# Fitting a nanobody to beta-microseminoprotein

The surface this nanobody covered on rat beta-microseminoprotein consisted mostly of beta strands, with exposed aromatic side chains lying among cysteines and threonines. Neighboring loop residues and the end of the chain completed the patch.

Target sequence: MKARLGSLLVLATLVTASNAACSIQRLKRLPNEKSDECTDVDGGKHVLNTYWQKNCEWCFCEKTAITCCTKTLIPVSYDKKRCQRQFHSENCTYSVVERTNPGKTCPVNGWTI

Starting nanobody: QVQLVESGGGLVQAGDSLRLSCAASGRTFSNYADGWFRQALGKEREFVAVINYSGNITYYTDSVKGRFTISRDNAKNTVYLQMNSLKPEDTAVYYCARGDEFRFFFRVLPIFYDYWGQGTQVTVSS

Structure prediction before any mutation:
């Protein structure tokens, strides 16, 4: 069965309990597979010790694993009664805007990932 | 090169507070992120907290959220870990580490930190 890139469900399964927002894909290498490359779940090839972006994550190729961590900053310090966060998938960001006037931004004093 | 020196560890009772400091010295050519890791006896080193260069982005492992606060003073080239409500489970050697800010998103992986301190012992008795 041919896997199409757009039809493979790439769940960015985030998180162990101690490592929220990162996931680890352990690698099982095929016989004769080069040890200086990673093959991701979509079949993409990546060179050892290099980075790439995927689904609002940064991914990194190690010898035994691919680790993917979110690049999205999450606002945590703002007026939660008057303001709400909105996610923008086009650039993997949150903005914080007034609930009754979403055209107006709110101050954000702290972020996390 | 950069040298990191931790201080402020010690023996305390459960429920007490400690503040760890990580003084950095040496030349740095790019913005950096600083983190704290810890290693309990017989366990692997684990991520505790990270802060970006400007200090406005932080992240904590779940077991310390609400109790520990990472902060920095760039004028003093020092990073702090304020540890409140300490538990016996927090007993470990605490290490500070520094890496390129661009690698901040890989915060839990020790390979992304170029410089490490030698550690300071924190012991929390019950």
């Amino acid at each position: 069965m041919k896997a199409r890139l757009g039809s493979l469900l790439v769940l960015a399964t985030l998180v162990t309990a101690s490592n929220a927002a990162c996931s680890i894909q352990r690698l099982k290498r095929l016989p004769n597979e080069k040890s200086d490359e990673c093959t991701d779940v979509d079949g993409g090839k990546h060179v050892l010790n290099t980075y790439w972006q995927k689904n609002c994550e940064w991914c990194f190729c190690e010898k035994t694993a691919i680790t993917c961590c979110t690049k999205t900053l999450i606002p945590v310090s703002y007026d939660k009664k008057r303001c709400q966060r909105q996610f923008h998938s086009e650039n993997c960001t949150y903005s914080v805007v007034e609930r009754t006037n979403p055209g107006k931004t709110c101050p954000v004093n702290g972020w996390t990932i | 090169q950069v040298q990191l020196v931790e201080s402020g560890g010690g023996l305390v009772q459960a429920g007490d507070s400690l503040r760890l400091s990580c003084a950095a010295s040496g030349r740095t050519f790019s913005n950096y992120a600083d983190g704290w890791f810890r290693q309990a006896l017989g366990k692997e080193r684990e991520f505790v907290a990270v802060i970006n260069y400007s200090g406005n982005i932080t992240y904590y492992t779940d077991s310390v959220k609400g109790r520990f606060t990472i902060s920095r003073d760039n004028a003093k080239n020092t990073v702090y870990l304020q540890m409140n409500s300490l538990k016996p489970e927090d007993t470990a050697v605490y290490y500070c580490a520094r890496g390129d800010e661009f690698r901040f998103f890989f915060r839990v992986l020790p390979i992304f930190y170029d410089y490490w301190g030698q550690g300071t012992q924190v012991t929390v008795s019950s």

Residues are numbered sequentially along each chain, rather than by an antibody scheme. All structures and outcomes came from computation, not laboratory measurement.

Initially, the nanobody's CDR2 loop made backbone hydrogen bonds to target W111 through N56 and T58. In CDR3, R103 met target Y51, F105 lay against target W58, K71, L73 and I113, and F106 covered a patch including target Y51, W58 and F60. Each mutant was built from, and compared with, the best design so far.

## 1. F105W

F105W gave a poorer predicted binder. Tryptophan kept the contact with target W58 but lost K71, L73 and I113, suggesting that the larger ring fitted this site badly. New contacts elsewhere, with target A21 and C22, did not compensate.

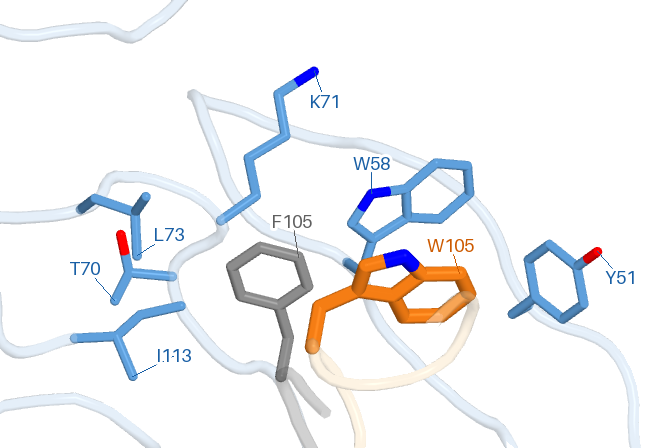
F105W, with the old side chain in gray, the new one in orange, and target residues including W58, K71, L73 and I113 in blue. Throughout, dashed lines are the polar contacts of just the one model drawn; the text follows the consensus of the predictions, so the two can differ.

## 2. F104H/V108T

F104H/V108T was predicted to be very damaging. Binder F104 had rested on target I113, and binder V108 on target N19, but the mutant could not be placed reliably. Both substitutions added polarity, and either could have been responsible.

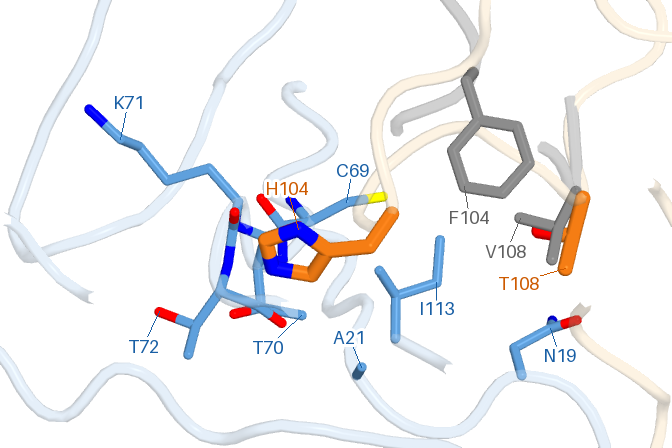
F104H/V108T overlaid on the earlier pose, near target N19 and I113.

## 3. F102I/L109W

Predicted affinity fell sharply with F102I/L109W. Binder F102 had made no consistent contact, while L109 had touched target T67. Tryptophan may have crowded that spot, though the mutant's position was too uncertain to tell.

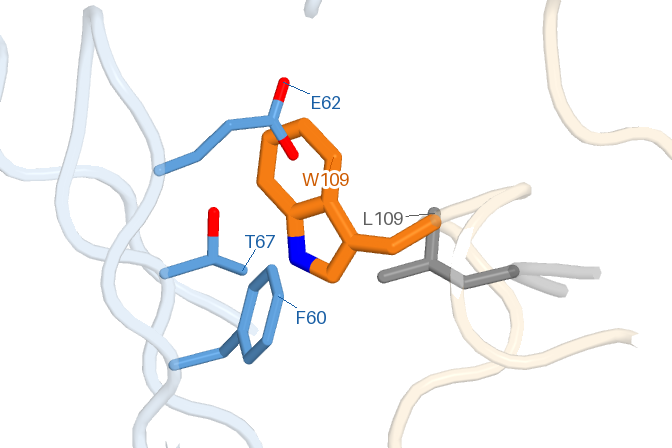
L109W beside target F60, E62 and T67.

## 4. R103N/F105Y

R103N/F105Y was predicted to bind much more weakly, and no clear binding arrangement emerged. Asparagine may have been too short to replace arginine's hydrogen bond to target Y51, while tyrosine brought a hydroxyl into largely nonpolar surroundings.

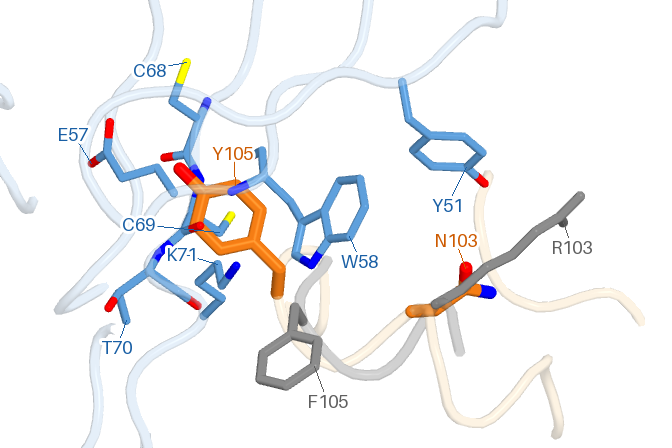
R103N/F105Y overlaid on the earlier pose, near target Y51, W58 and K71.

## 5. R103L

R103L was predicted to be harmful. Arginine had both leaned on target Y51 and hydrogen-bonded to it, whereas the shorter, nonpolar leucine found no lasting partner. The nanobody also shifted, and its I57 lost contact with target W111.

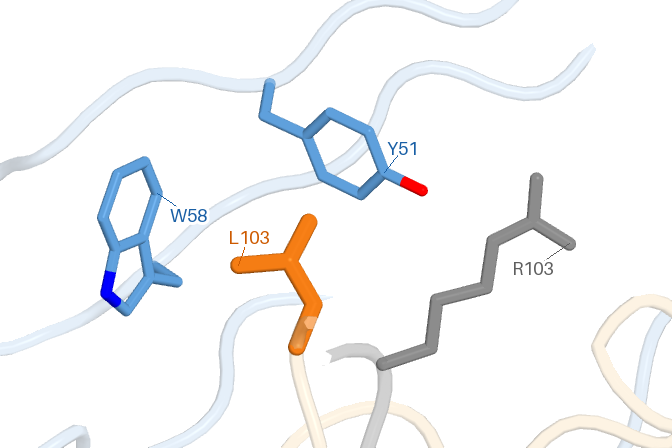
R103L with target Y51 and W58.

## 6. R103G/F105L

R103G/F105L made a far poorer predicted binder, with no dependable placement. Removing the side chain that met target Y51, along with the ring against target W58, plausibly left too little to hold this aromatic surface.

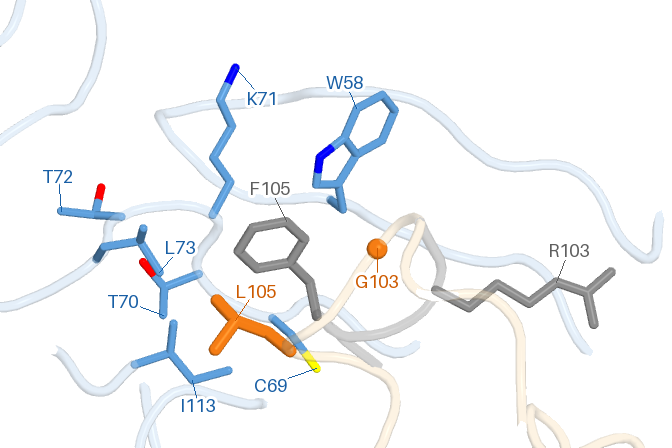
R103G/F105L overlaid on the earlier pose, near target W58, L73 and I113.

## 7. F102P

With F102P, predicted affinity dropped steeply and the binding geometry became uncertain. Contacts did not explain this, since binder F102 had no regular partner on the target. Proline restricts the backbone and may have distorted CDR3.

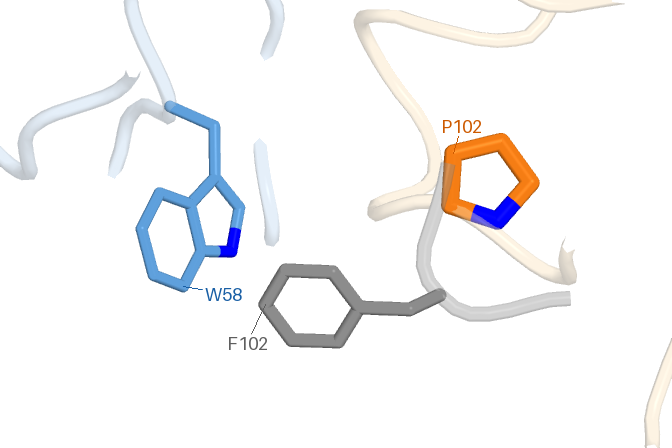
F102P overlaid on the earlier pose, near target W58.

## 8. F105I/R107D

Weaker binding was predicted for F105I/R107D, whose orientation remained unresolved. Binder R107 had lacked a stable contact, so losing the F105 ring against target W58 was a plausible cause, but the charge reversal could also have mattered.

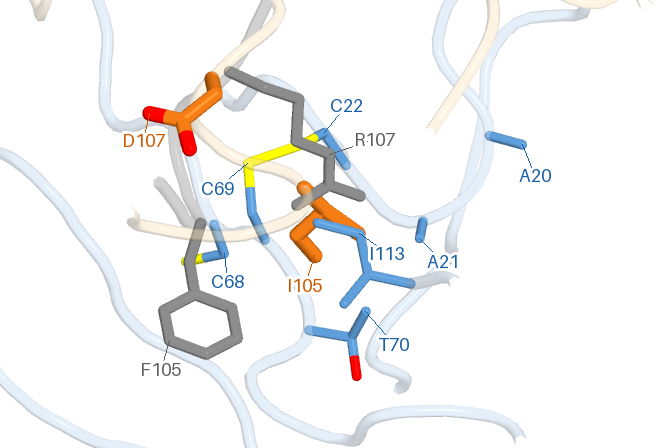
F105I/R107D overlaid on the earlier pose, near target C22, T70 and I113.

## 9. F104S

F104S was predicted to be severely harmful and yielded no trustworthy model of the complex. Phenylalanine had packed against target I113, a nonpolar contact that small, polar serine probably could not replace.

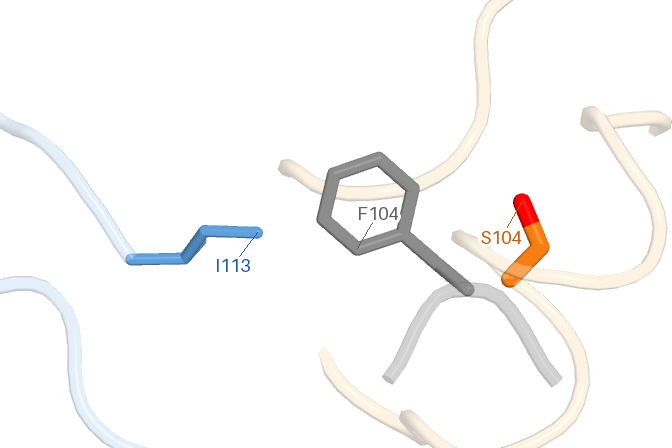
F104S beside target I113.

## 10. V108A

V108A lowered predicted affinity greatly. The binder's valine had touched target N19, while the mutant's contacts could not be established. Alanine may have been too small to fill the space or support the loop.

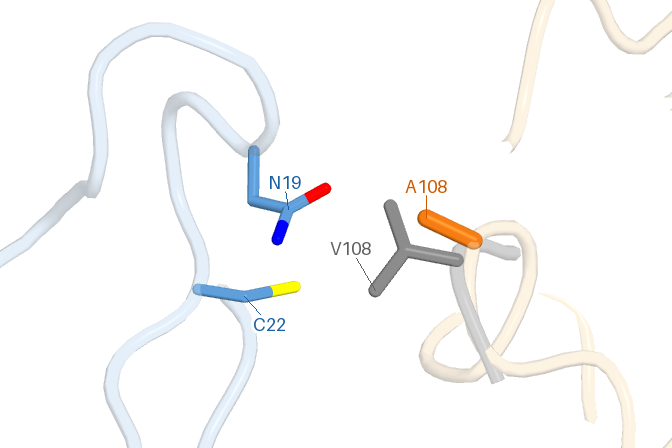
V108A overlaid on the earlier pose, near target N19 and C22.

## 11. N56G/Y59F

N56G/Y59F was a much poorer predicted binder and lacked a convincing fit. Binder N56 had bonded to target W111 through its backbone, which glycine might have made too flexible. Binder Y59, previously against target A20 and I113, lost its hydroxyl. The two effects could not be separated.

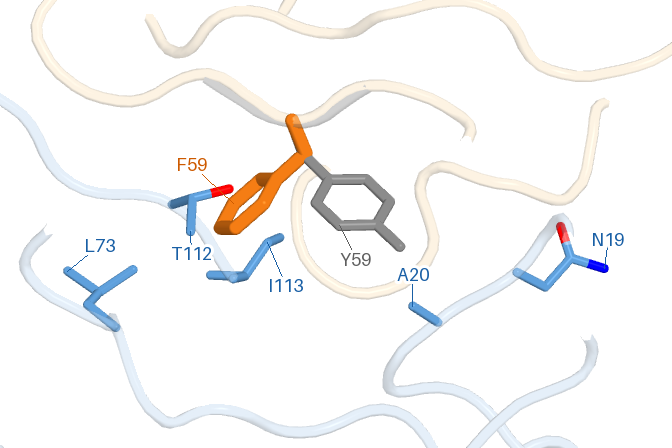
Y59F overlaid on the earlier pose, near target N19, A20 and I113.

## 12. F104I

F104I was predicted to bind more tightly and became the best design so far. Isoleucine only grazed target I113, so the benefit probably came from its neighbors settling differently. Binder R107 gained a hydrogen bond to the backbone of I113, binder I57 traded target W111 for I113, and binder V108 reached target C22.

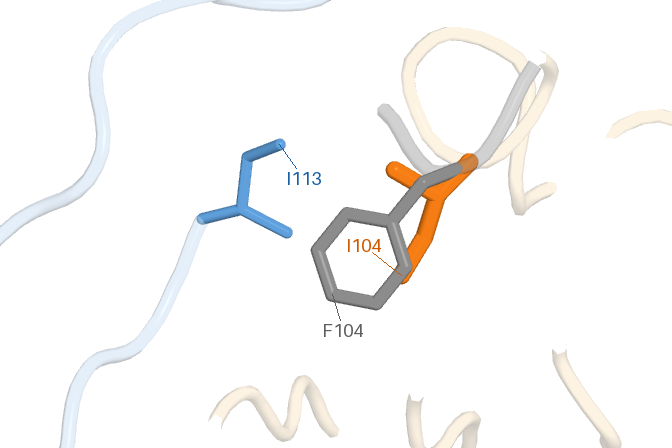
F104I beside target I113.

## 13. N56T/I57Y

Adding N56T/I57Y was predicted to be highly damaging, leaving the interface poorly defined. Branched threonine may have disturbed the backbone pairing with target W111, or tyrosine may have been too bulky where isoleucine had met target L73 and I113.

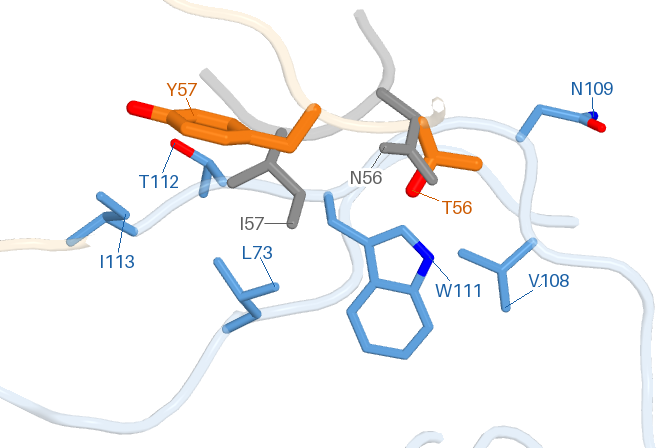
N56T/I57Y with target L73, W111 and I113.

## 14. R103F

Predicted affinity plunged with R103F, and the nanobody had no well-defined position. In the design carrying F104I, R103 no longer held a steady target contact, so no lost interaction explained the result.

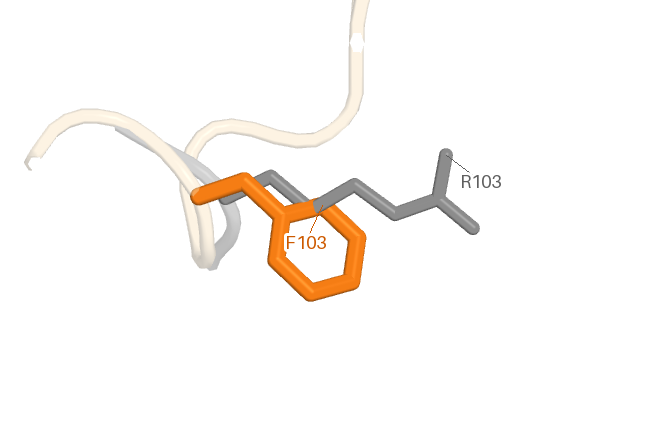
R103F overlaid on the earlier pose, with no target residue close enough to draw.

## 15. F106W/R107S

F106W/R107S was predicted to be advantageous, and both substitutions were carried forward with F104I. Tryptophan kept target Y51 and W58 but exchanged C59 and F60 for C69. Serine gave up arginine's hydrogen bonds to the target backbone at T70 and I113.

The nanobody shifted: its F105 gained target T70, T72 and L73, while its L109 and F112 left target F60 and its I57 left target I113. Better seating of F105 may have outweighed the losses, though neither substitution could be credited alone.

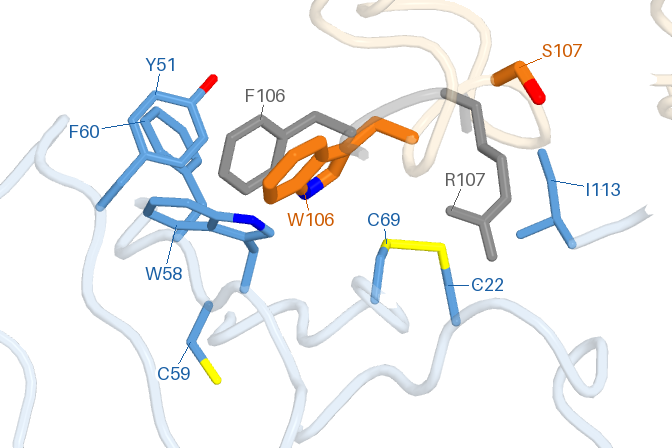
F106W/R107S with target Y51, W58, F60, C69 and I113.

## 16. R103F/W106F

R103F/W106F produced a better predicted binder and became the best design so far. F103 packed against target Y51, where arginine had made no lasting contact. The restored F106 regained target C59 and F60 in place of C69. Binder I111 and F112 also met F60, although F105 lost target T72.

This design differed from mutant 14 only by serine at binder position 107. The smaller residue perhaps let CDR3 sit so that F103 could reach its aromatic partner.

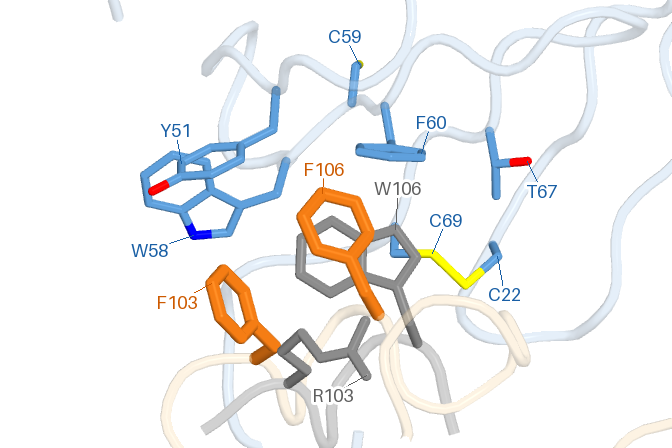
R103F/W106F with target Y51, W58, C59 and F60.

## 17. S107A/I111R

Predicted affinity fell with S107A/I111R. Alanine lost serine's faint touch on target I113, and arginine replaced packing against target F60 with a salt bridge to target E62. Meanwhile, binder F105 lost target W58 and I113, and binder F106 lost target C59. The charge pair and new contacts with target N19 and Y51 apparently could not repay that lost packing.

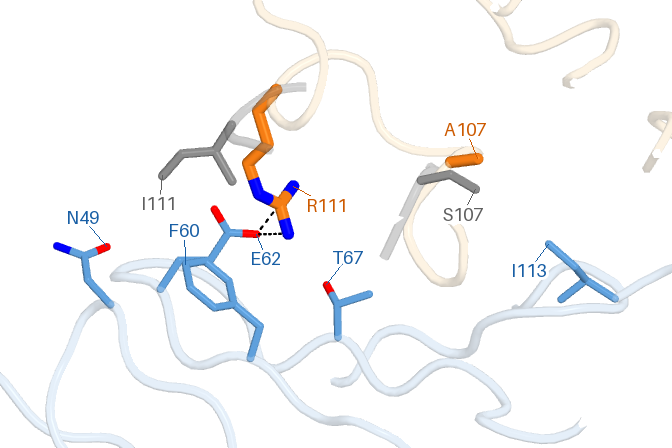
S107A/I111R with target F60, E62 and I113.

## What this target wants from a binder

The best design overall was mutant 16, carrying R103F/F104I/R107S. It was a far better predicted binder than the start, with a confidently modelled interface.

Final nanobody: QVQLVESGGGLVQAGDSLRLSCAASGRTFSNYADGWFRQALGKEREFVAVINYSGNITYYTDSVKGRFTISRDNAKNTVYLQMNSLKPEDTAVYYCARGDEFFIFFSVLPIFYDYWGQGTQVTVSS

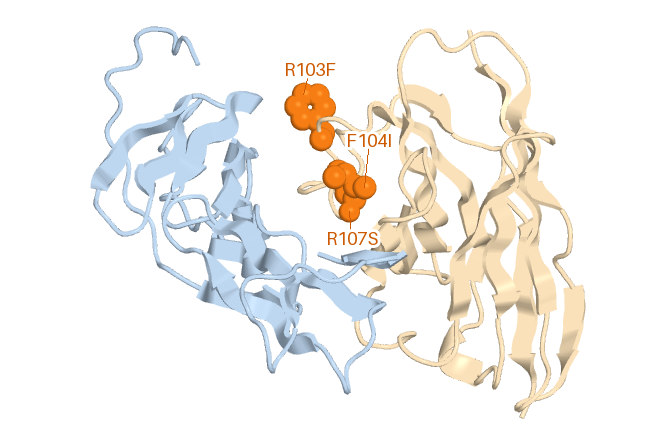
The final complex, with the target in pale blue, the binder in pale orange, and side chains that differ from the start as orange spheres.

The predictions favored backbone pairing beside broad nonpolar packing. In CDR2, N56 and T58 supplied backbone hydrogen bonds to target W111, I57 covered target L73, and Y59 hydrogen-bonded to target N19. In CDR3, phenylalanines at 103, 105 and 106 covered the surface around target Y51 and W58, while hydrophobic L109, I111 and F112 gathered around target F60. Isoleucine was preferred at binder position 104 and valine at 108. Phenylalanine at 103 was favored with serine at 107, but not with arginine there.

The predictions argued against serine at binder position 104, tryptophan at 105, alanine at 108 and proline at 102. Every mutant that replaced F105 or altered CDR2 fared worse, although most carried paired substitutions. Preserving the nonpolar packing appeared to matter more than adding a salt bridge at its edge.